# Designing a minibinder against a YCII-related domain protein

The target is a YCII-related domain protein from Actinomycetes.

Target sequence: MSSYLLSVYNPAGSHEREFGPYPNAADMEAAFARTAEFNEFLQNSGTLVFAAGLSAPTLGVTVAPDGALIDGPAFHAESYLGGFWIIRAADFDVATRIAAQAAVACGGKVEVRQMESPED

Starting binder sequence: SERRERLLRELQGYFINYSIARNVVRRYRRKKAAADNGDGEAPSDESERAYRVALAYLEKIEEIERELDS

Backbone model:
Amino acid sequence: MSSYLLSVYNPAGSHEREFGPYPNAADMEAAFARTAEFNEFLQNSGTLVFAAGLSAPTLGVTVAPDGALIDGPAFHAESYLGGFWIIRAADFDVATRIAAQAAVACGGKVEVRQMESPED
Amino acid sequence: SERRERLLRELQGYFINYSIARNVVRRYRRKKAAADNGDGEAPSDESERAYRVALAYLEKIEEIERELDS
């Protein structure tokens, strides 16, 4: 069993938009409903370690090694990390299948990375 | 207990969309209050639909929190 980070990336400006990262109200409603179904799956399988939705990238601060504070994200990008799950899975193939369900639920790309440890 | 652990895991799963839902609700309320004061147009029917979806999502979180506190 290993831990995996599943990262959701949302288009820039999503927190300021009428429907968040979705193009319309219907797509947002469908995604929220699929999220509920995905949450039931995570609960029934006992795989969820942690989940969070993040604040807008413009509300963050980037800190440089010299201590400089730069308002907003570290890089200008088309998309920014919007939220994440940490899950436990038997291997990367299982984690990827769970991530596929997460991607359907949020209607966006989900990046899967193993959280490596000495016990892996 | 198993009940409490189930509720905590359920609550945790809902946090993924918390920020999105909160911002949709806040944006809608701000626009509606401004319109009620004569400042700009009223929100569209589609905006109201999104508001109701987001509000229901937040209300579900509150419901789970109340069950944890009961």

All structures and outcomes here come from computational prediction, not laboratory measurement.

## The first helix against the target's sheet

With the starting binder as the baseline, do Gly13Ala and Phe15Lys enhance affinity, reduce it or leave it alone?

They reduce predicted affinity, so the baseline stays. The binder loses backbone hydrogen bonds from position 13 to the target's Asn39 and from position 15 to its Gly53. Binder Gln12 also loses its bond to target Ala51. Since backbone bonds need precise placement, the helix may have shifted, though neither change can be singled out.

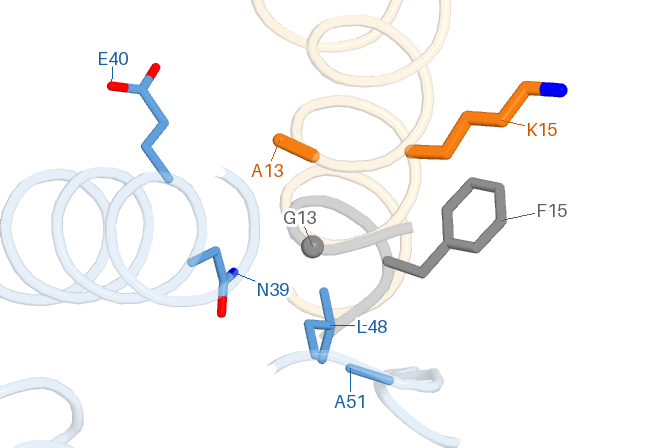
Gly13Ala and Phe15Lys near target Asn39, Glu40, Leu48 and Ala51, with old side chains gray, new ones orange and target residues blue. Throughout, dashed lines are the polar contacts of just the one model drawn; the text counts only contacts that most of the models share.

Say we engineer Gln12Gly and Asn23Gly into the binder: gain, loss or no real change?

A predicted gain, and this variant becomes the baseline. Gln12 lay against the target's Leu48, Phe50 and Ala51, whereas glycine only skims the strand from Ala51 to Gly53. Binder Arg9 now reaches target Leu48, and position 23 loses a faint touch on target His15. Removing side chains may let the helix settle more comfortably, despite sacrificing hydrogen bonds.

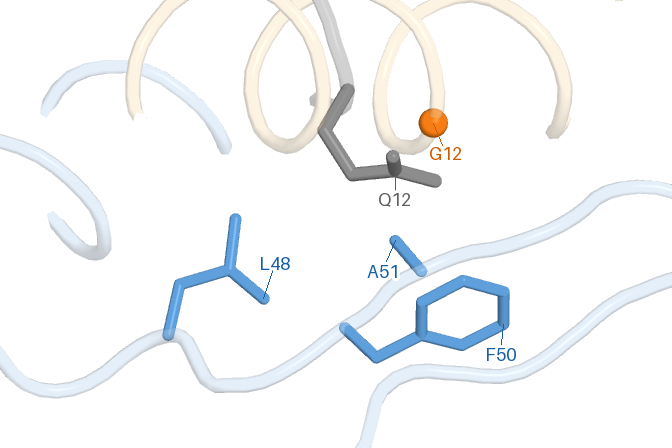
Gln12Gly beside target Leu48, Phe50 and Ala51.

If Arg9Glu, Asn17Ala and Ser47Pro are made, is the binder stronger or weaker?

Much weaker in the prediction, with no reliable placement on the target. In the baseline, Arg9 hydrogen-bonds to target Gln43 and rests on Leu48 and Val49, Asn17 meets target Phe32, and Ser47 bonds to target Glu18. Charge reversal, lost packing or proline in the second helix could each contribute.

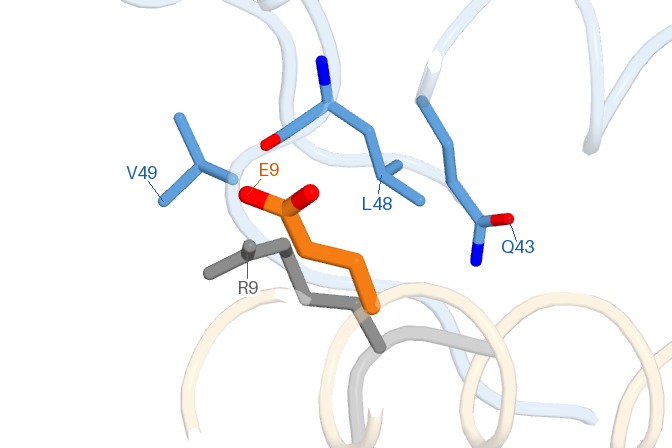
Arg9Glu with target Gln43, Leu48 and Val49.

## The middle of the first helix

How would you classify the variant with Glu10Leu, Phe15Met and Ile20Arg?

Strongly affinity-reducing, as modelled. Binder Ile20 sat against the target's Pro21 and Phe32. Arginine keeps Pro21 and hydrogen-bonds to target Asn10 and Tyr22, but leaves Phe32, suggesting that polar bonds poorly replace this hydrophobic packing. Binder Leu10 leans on target Gln43 while Arg6 and Arg9 lose interactions with it, and Met15 remains marginal.

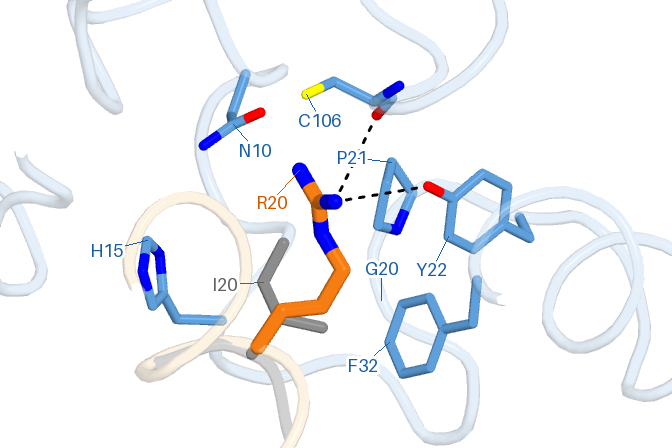
Ile20Arg among target Asn10, Pro21, Tyr22 and Phe32.

Suppose we introduce Glu10Lys and Ser19Asp: does binding gain or lose?

No real change is predicted, and the baseline stands. Binder position 10 only grazes target Gln43 with either charge. Asp19 keeps serine's hydrogen bond to target His15, adds packing on His15 and Ser55, and bonds to the Ala56 backbone. The cost of stripping water from a carboxylate may offset these additions.

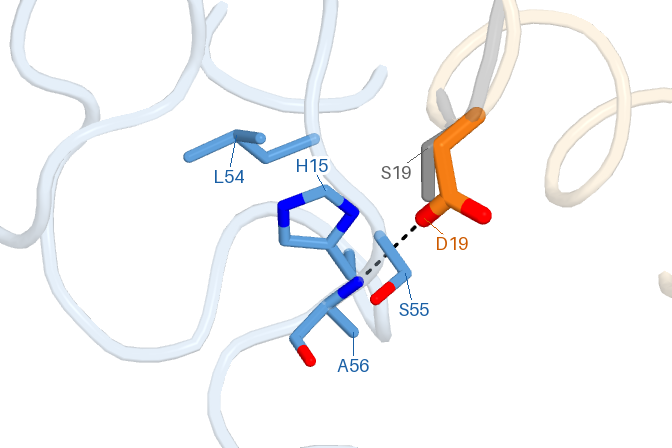
Ser19Asp near target His15, Leu54, Ser55 and Ala56.

Would Tyr14Phe, Ile20Ser and Ser47Ala make a stronger or weaker binder?

A far weaker one is predicted. Binder Ser20 hardly reaches the target's Pro21 and Phe32, and Ala47 lacks the hydroxyl that bonded to target Glu18. Position 14 is peripheral before and after. Lost hydrophobic bulk and the missing hydrogen bond are both plausible causes.

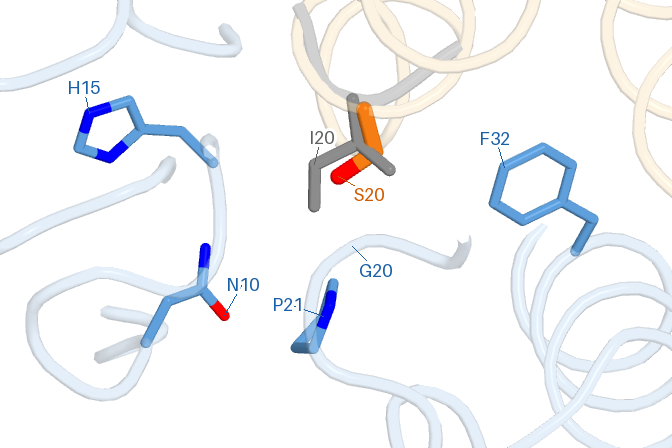
Ile20Ser with target His15, Pro21 and Phe32.

Is the combination of Ile16Val, Arg27Lys, Glu46Leu and Ala54Ser enhancing, reducing or neutral?

It sharply reduces computed affinity. The shorter binder Val16 keeps target Trp85 but loses Gly83 and Phe84. Lys27 drops arginine's hydrogen bonds to the backbone of target His15 and Arg17, and Leu46 cannot reproduce glutamate's bond to the target Ala25 backbone. Position 54 stays marginal. The penalty may reflect several losses adding up.

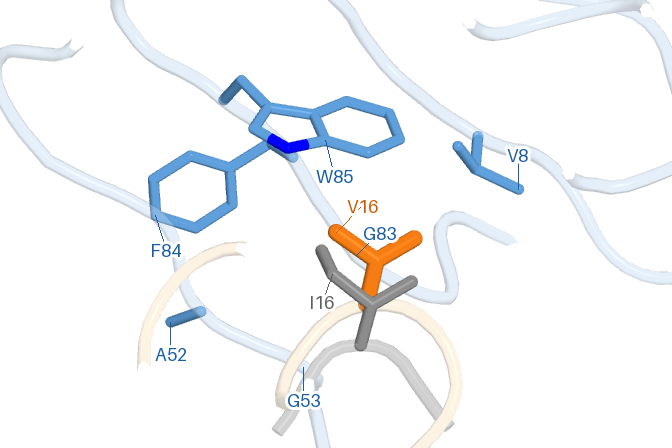
Ile16Val against target Gly83, Phe84 and Trp85.

## Around the target's Phe32, Asn39 and Gln43

Say we build in Arg6Lys, Gly12Ala, Phe15Tyr and Tyr57Thr: gain, loss or neither?

A predicted loss. Binder Lys6 keeps a backbone bond to target Gln43 but no longer packs there, and Thr57 largely withdraws from target Phe32. Ala12 meets target Ala51 and Tyr15 bonds backbone to backbone with target Gly53, while binder Arg9 loses Gln43 and Leu48. The added methyl at 12 may displace the helix, but it is not tested alone.

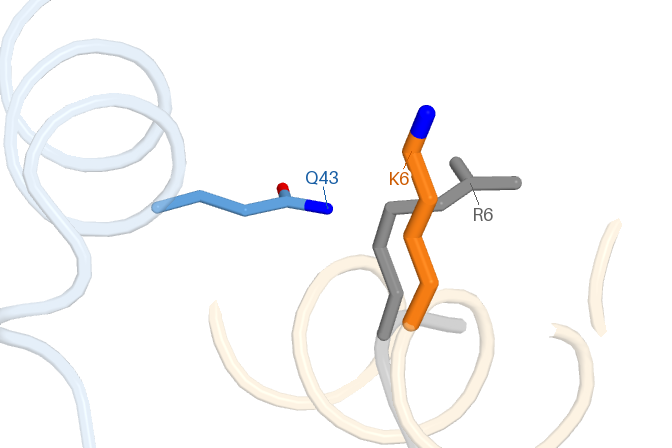
Arg6Lys next to target Gln43.

If we make Gly13Ala, Asn17Met, Tyr57Asn and Glu67Ala, is the result stronger or weaker?

Stronger, by prediction, and all four changes enter the baseline. Binder Met17 spans the target's Tyr22 and Phe32, where asparagine met only Phe32; its flexible, nonpolar chain plausibly suits these rings. Ala13 packs on target Asn39 and this time keeps the backbone bond, so its earlier showing seems to depend on context. Asn57 still meets Phe32, and position 67 stays off the interface.

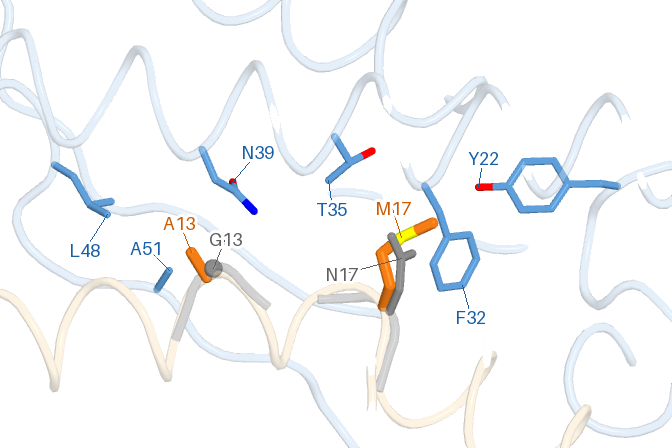
Asn17Met and Gly13Ala with target Tyr22, Phe32 and Asn39.

How should a variant carrying Arg9Ile, Glu10Met, Ala13His and Glu46Ile be classified?

As heavily affinity-reducing in the prediction, which finds no trustworthy bound arrangement. The changes remove the side chains that bonded to target Gln43 and Ala25, and put a ring where binder Ala13 fitted against target Asn39. Crowding and lost hydrogen bonds are possible, but there are no dependable new contacts to check.

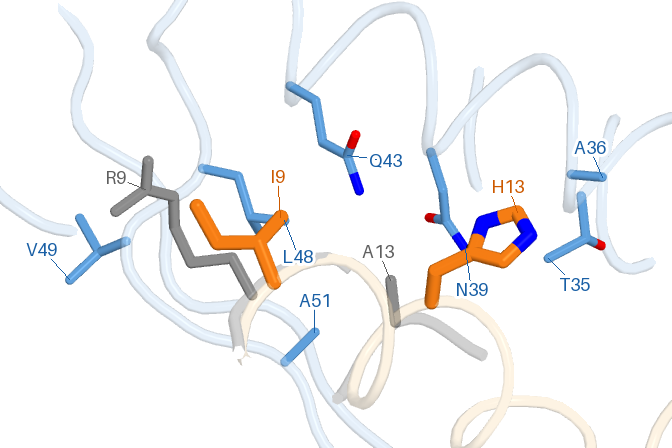
Ala13His and Arg9Ile near target Asn39, Gln43, Leu48 and Val49.

What does engineering in Ala13Leu, Ile20His and Ser47Phe do to binding?

It brings a large predicted loss. Binder Leu13 extends to target Leu42, Gln43 and Leu48, but Arg6 and Arg9 lose their bonds to Gln43. His20 bonds to target Asn10 and keeps Pro21, while abandoning Ser14, His15, Gly20 and Phe32. Phe47 touches target Glu18 without hydrogen bonding. The added bulk apparently fails to replace the original fit.

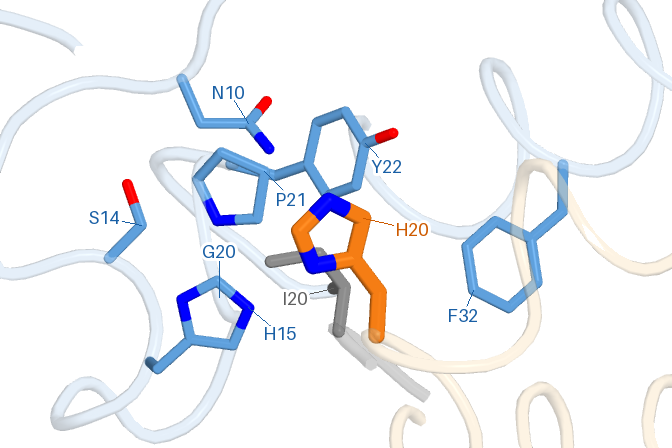
Ile20His among target Asn10, Ser14, His15, Pro21 and Phe32.

Would you call the binder stronger or weaker after Ala13His, Ile20Met, Glu46Ile and Arg49Glu?

Far weaker, as computed, and its position on the target is uncertain. Binder Arg49 formed a salt bridge with target Glu29, which glutamate would be expected to repel. Methionine keeps position 20 hydrophobic but lacks isoleucine's branched shape. Ala13His and Glu46Ile also appeared in the previous variant that could not be placed, so responsibility remains unclear.

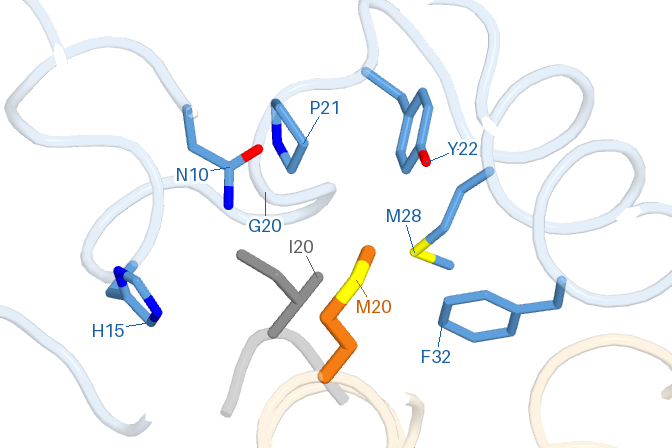
Ile20Met with target His15, Pro21, Met28 and Phe32.

## The target's Phe50 strand and Glu18 loop

Are Gly12Met and Ser47Arg together enhancing, reducing or neutral?

Markedly reducing for predicted affinity. Binder Met12 reaches target Phe50, and Arg47 replaces serine's hydrogen bond with a salt bridge to target Glu18. Both look attractive, yet binder Arg9 loses its bond to target Gln43 and Ser19 comes off target Ser55. The longer side chains may prevent the helices from seating well.

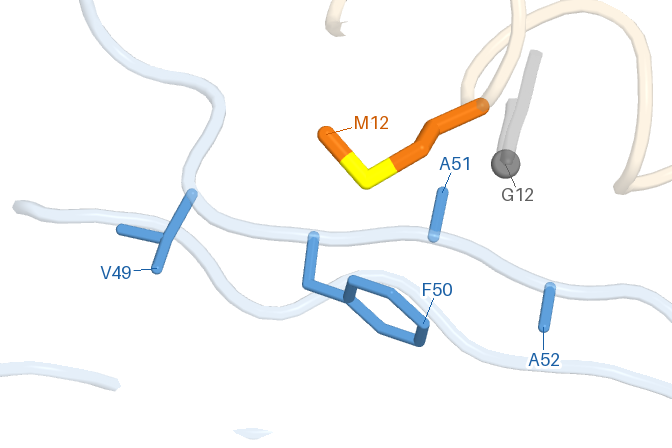
Gly12Met beside target Val49, Phe50, Ala51 and Ala52.

Say we install Gly12Thr and Met17Leu: gain, loss or little difference?

A large loss is predicted. Binder Thr12 presses on target Phe50 and Ala51, while Leu17 keeps target Phe32 but exchanges Tyr22 for Thr35. Every replacement of Gly12 has accompanied a decline, suggesting little room there, although leucine's failure to reach Tyr22 could matter too.

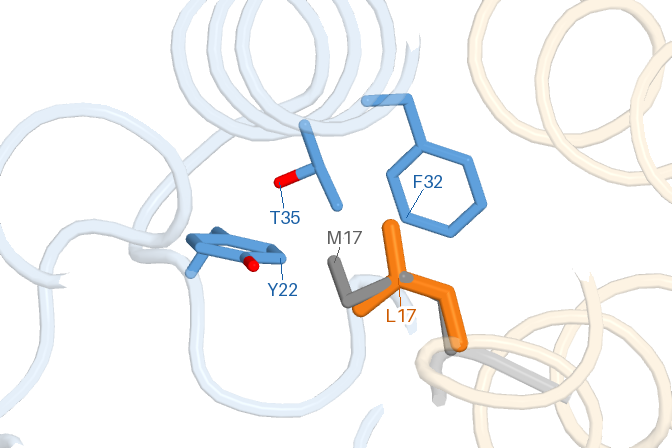
Met17Leu with target Tyr22, Phe32 and Thr35.

With Gly23Ala, Val24Glu and Ser47Arg, is the result stronger or weaker?

Much weaker in the model. Binder Val24 nestled against the target's Phe19 and Met28. Glutamate keeps Met28 and bonds to the Phe19 backbone, but brings charge into a hydrophobic patch, probably at a cost. Ala23 adds contact with target His15, and Arg47 again pairs with target Glu18 without rescuing the variant.

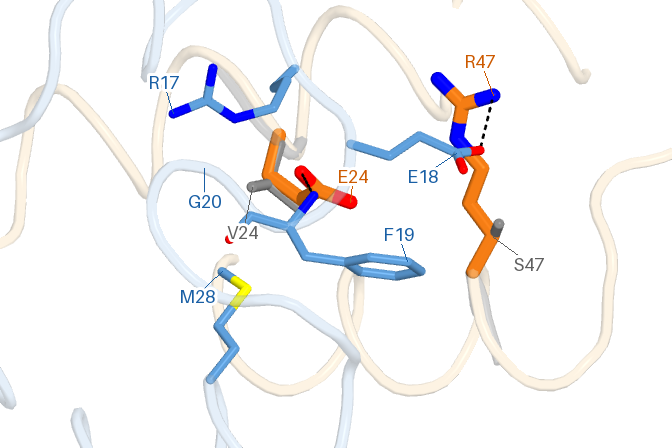
Val24Glu and Ser47Arg near target Glu18, Phe19 and Met28.

Where does the variant with Arg9Leu, Phe15Lys and Tyr18Arg fall: enhancing, reducing or neutral?

It enhances predicted affinity and becomes the baseline. Binder Leu9 gives up target Gln43 and Val49 but keeps Leu48, a natural hydrophobic partner. Lys15 only brushes target Gly53, and position 18 has no lasting contact before or after. Elsewhere, binder Tyr14 gains target Ala36 and Ile20 gains target Asn10, while Ile16 loses Gly83 and Phe84. These mixed shifts do not clearly explain the improvement.

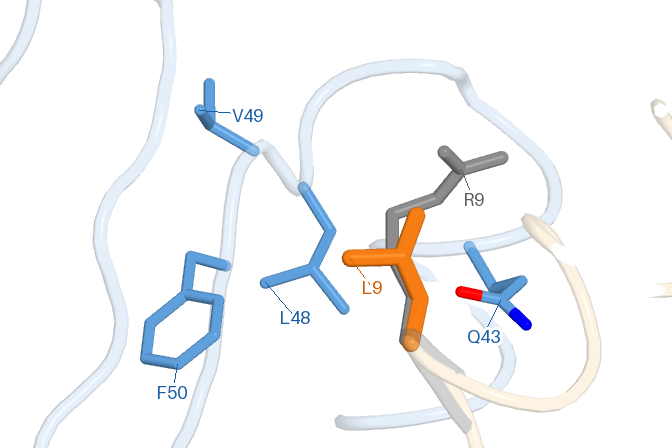
Arg9Leu with target Gln43, Leu48, Val49 and Phe50.

## The whole interface

This last baseline is the best design, predicted to bind far better than the start and with a confidently modelled interface. It carries Arg9Leu, Gln12Gly, Gly13Ala, Phe15Lys, Asn17Met, Tyr18Arg, Asn23Gly, Tyr57Asn and Glu67Ala.

Final binder sequence: SERRERLLLELGAYKIMRSIARGVVRRYRRKKAAADNGDGEAPSDESERAYRVALANLEKIEEIERALDS

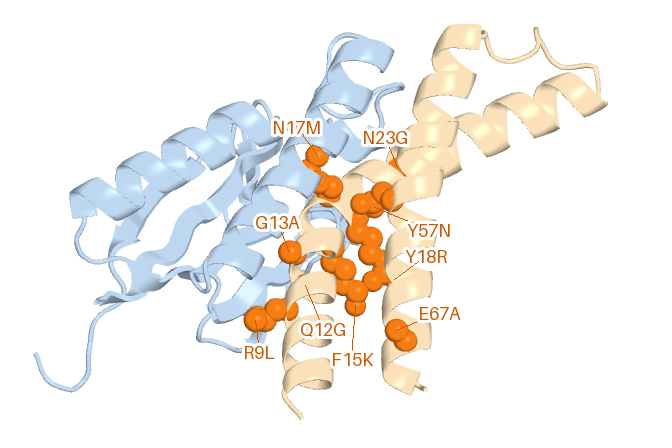
The final complex, with the target pale blue, the binder pale orange and side chains that differ from the start as orange spheres.

The predictions favor a largely hydrophobic centre around the target's Phe32, supplied by binder Met17, Ile20, Ala21 and Val53. Binder Val24 covers target Phe19 and Met28, Ile16 meets target Trp85, and Leu9 meets target Leu48. Small residues suit the closest approaches: glycine at binder position 12, by the target's strand, and alanine at 13, against its Asn39.

Around this centre, the predictions favor well-placed polar groups: binder Ser19 with target His15 and the Leu54 backbone, Glu46 with the target Ala25 backbone, Ser47 with target Glu18, and Arg49 with target Glu29.

They disfavor replacing binder Ile20, Glu46 or Ser47, adding bulk at 12 or 13, and putting charge at 24. Because every variant combines changes, these preferences are inferred from patterns, and extra contacts alone are no guarantee of better predicted binding.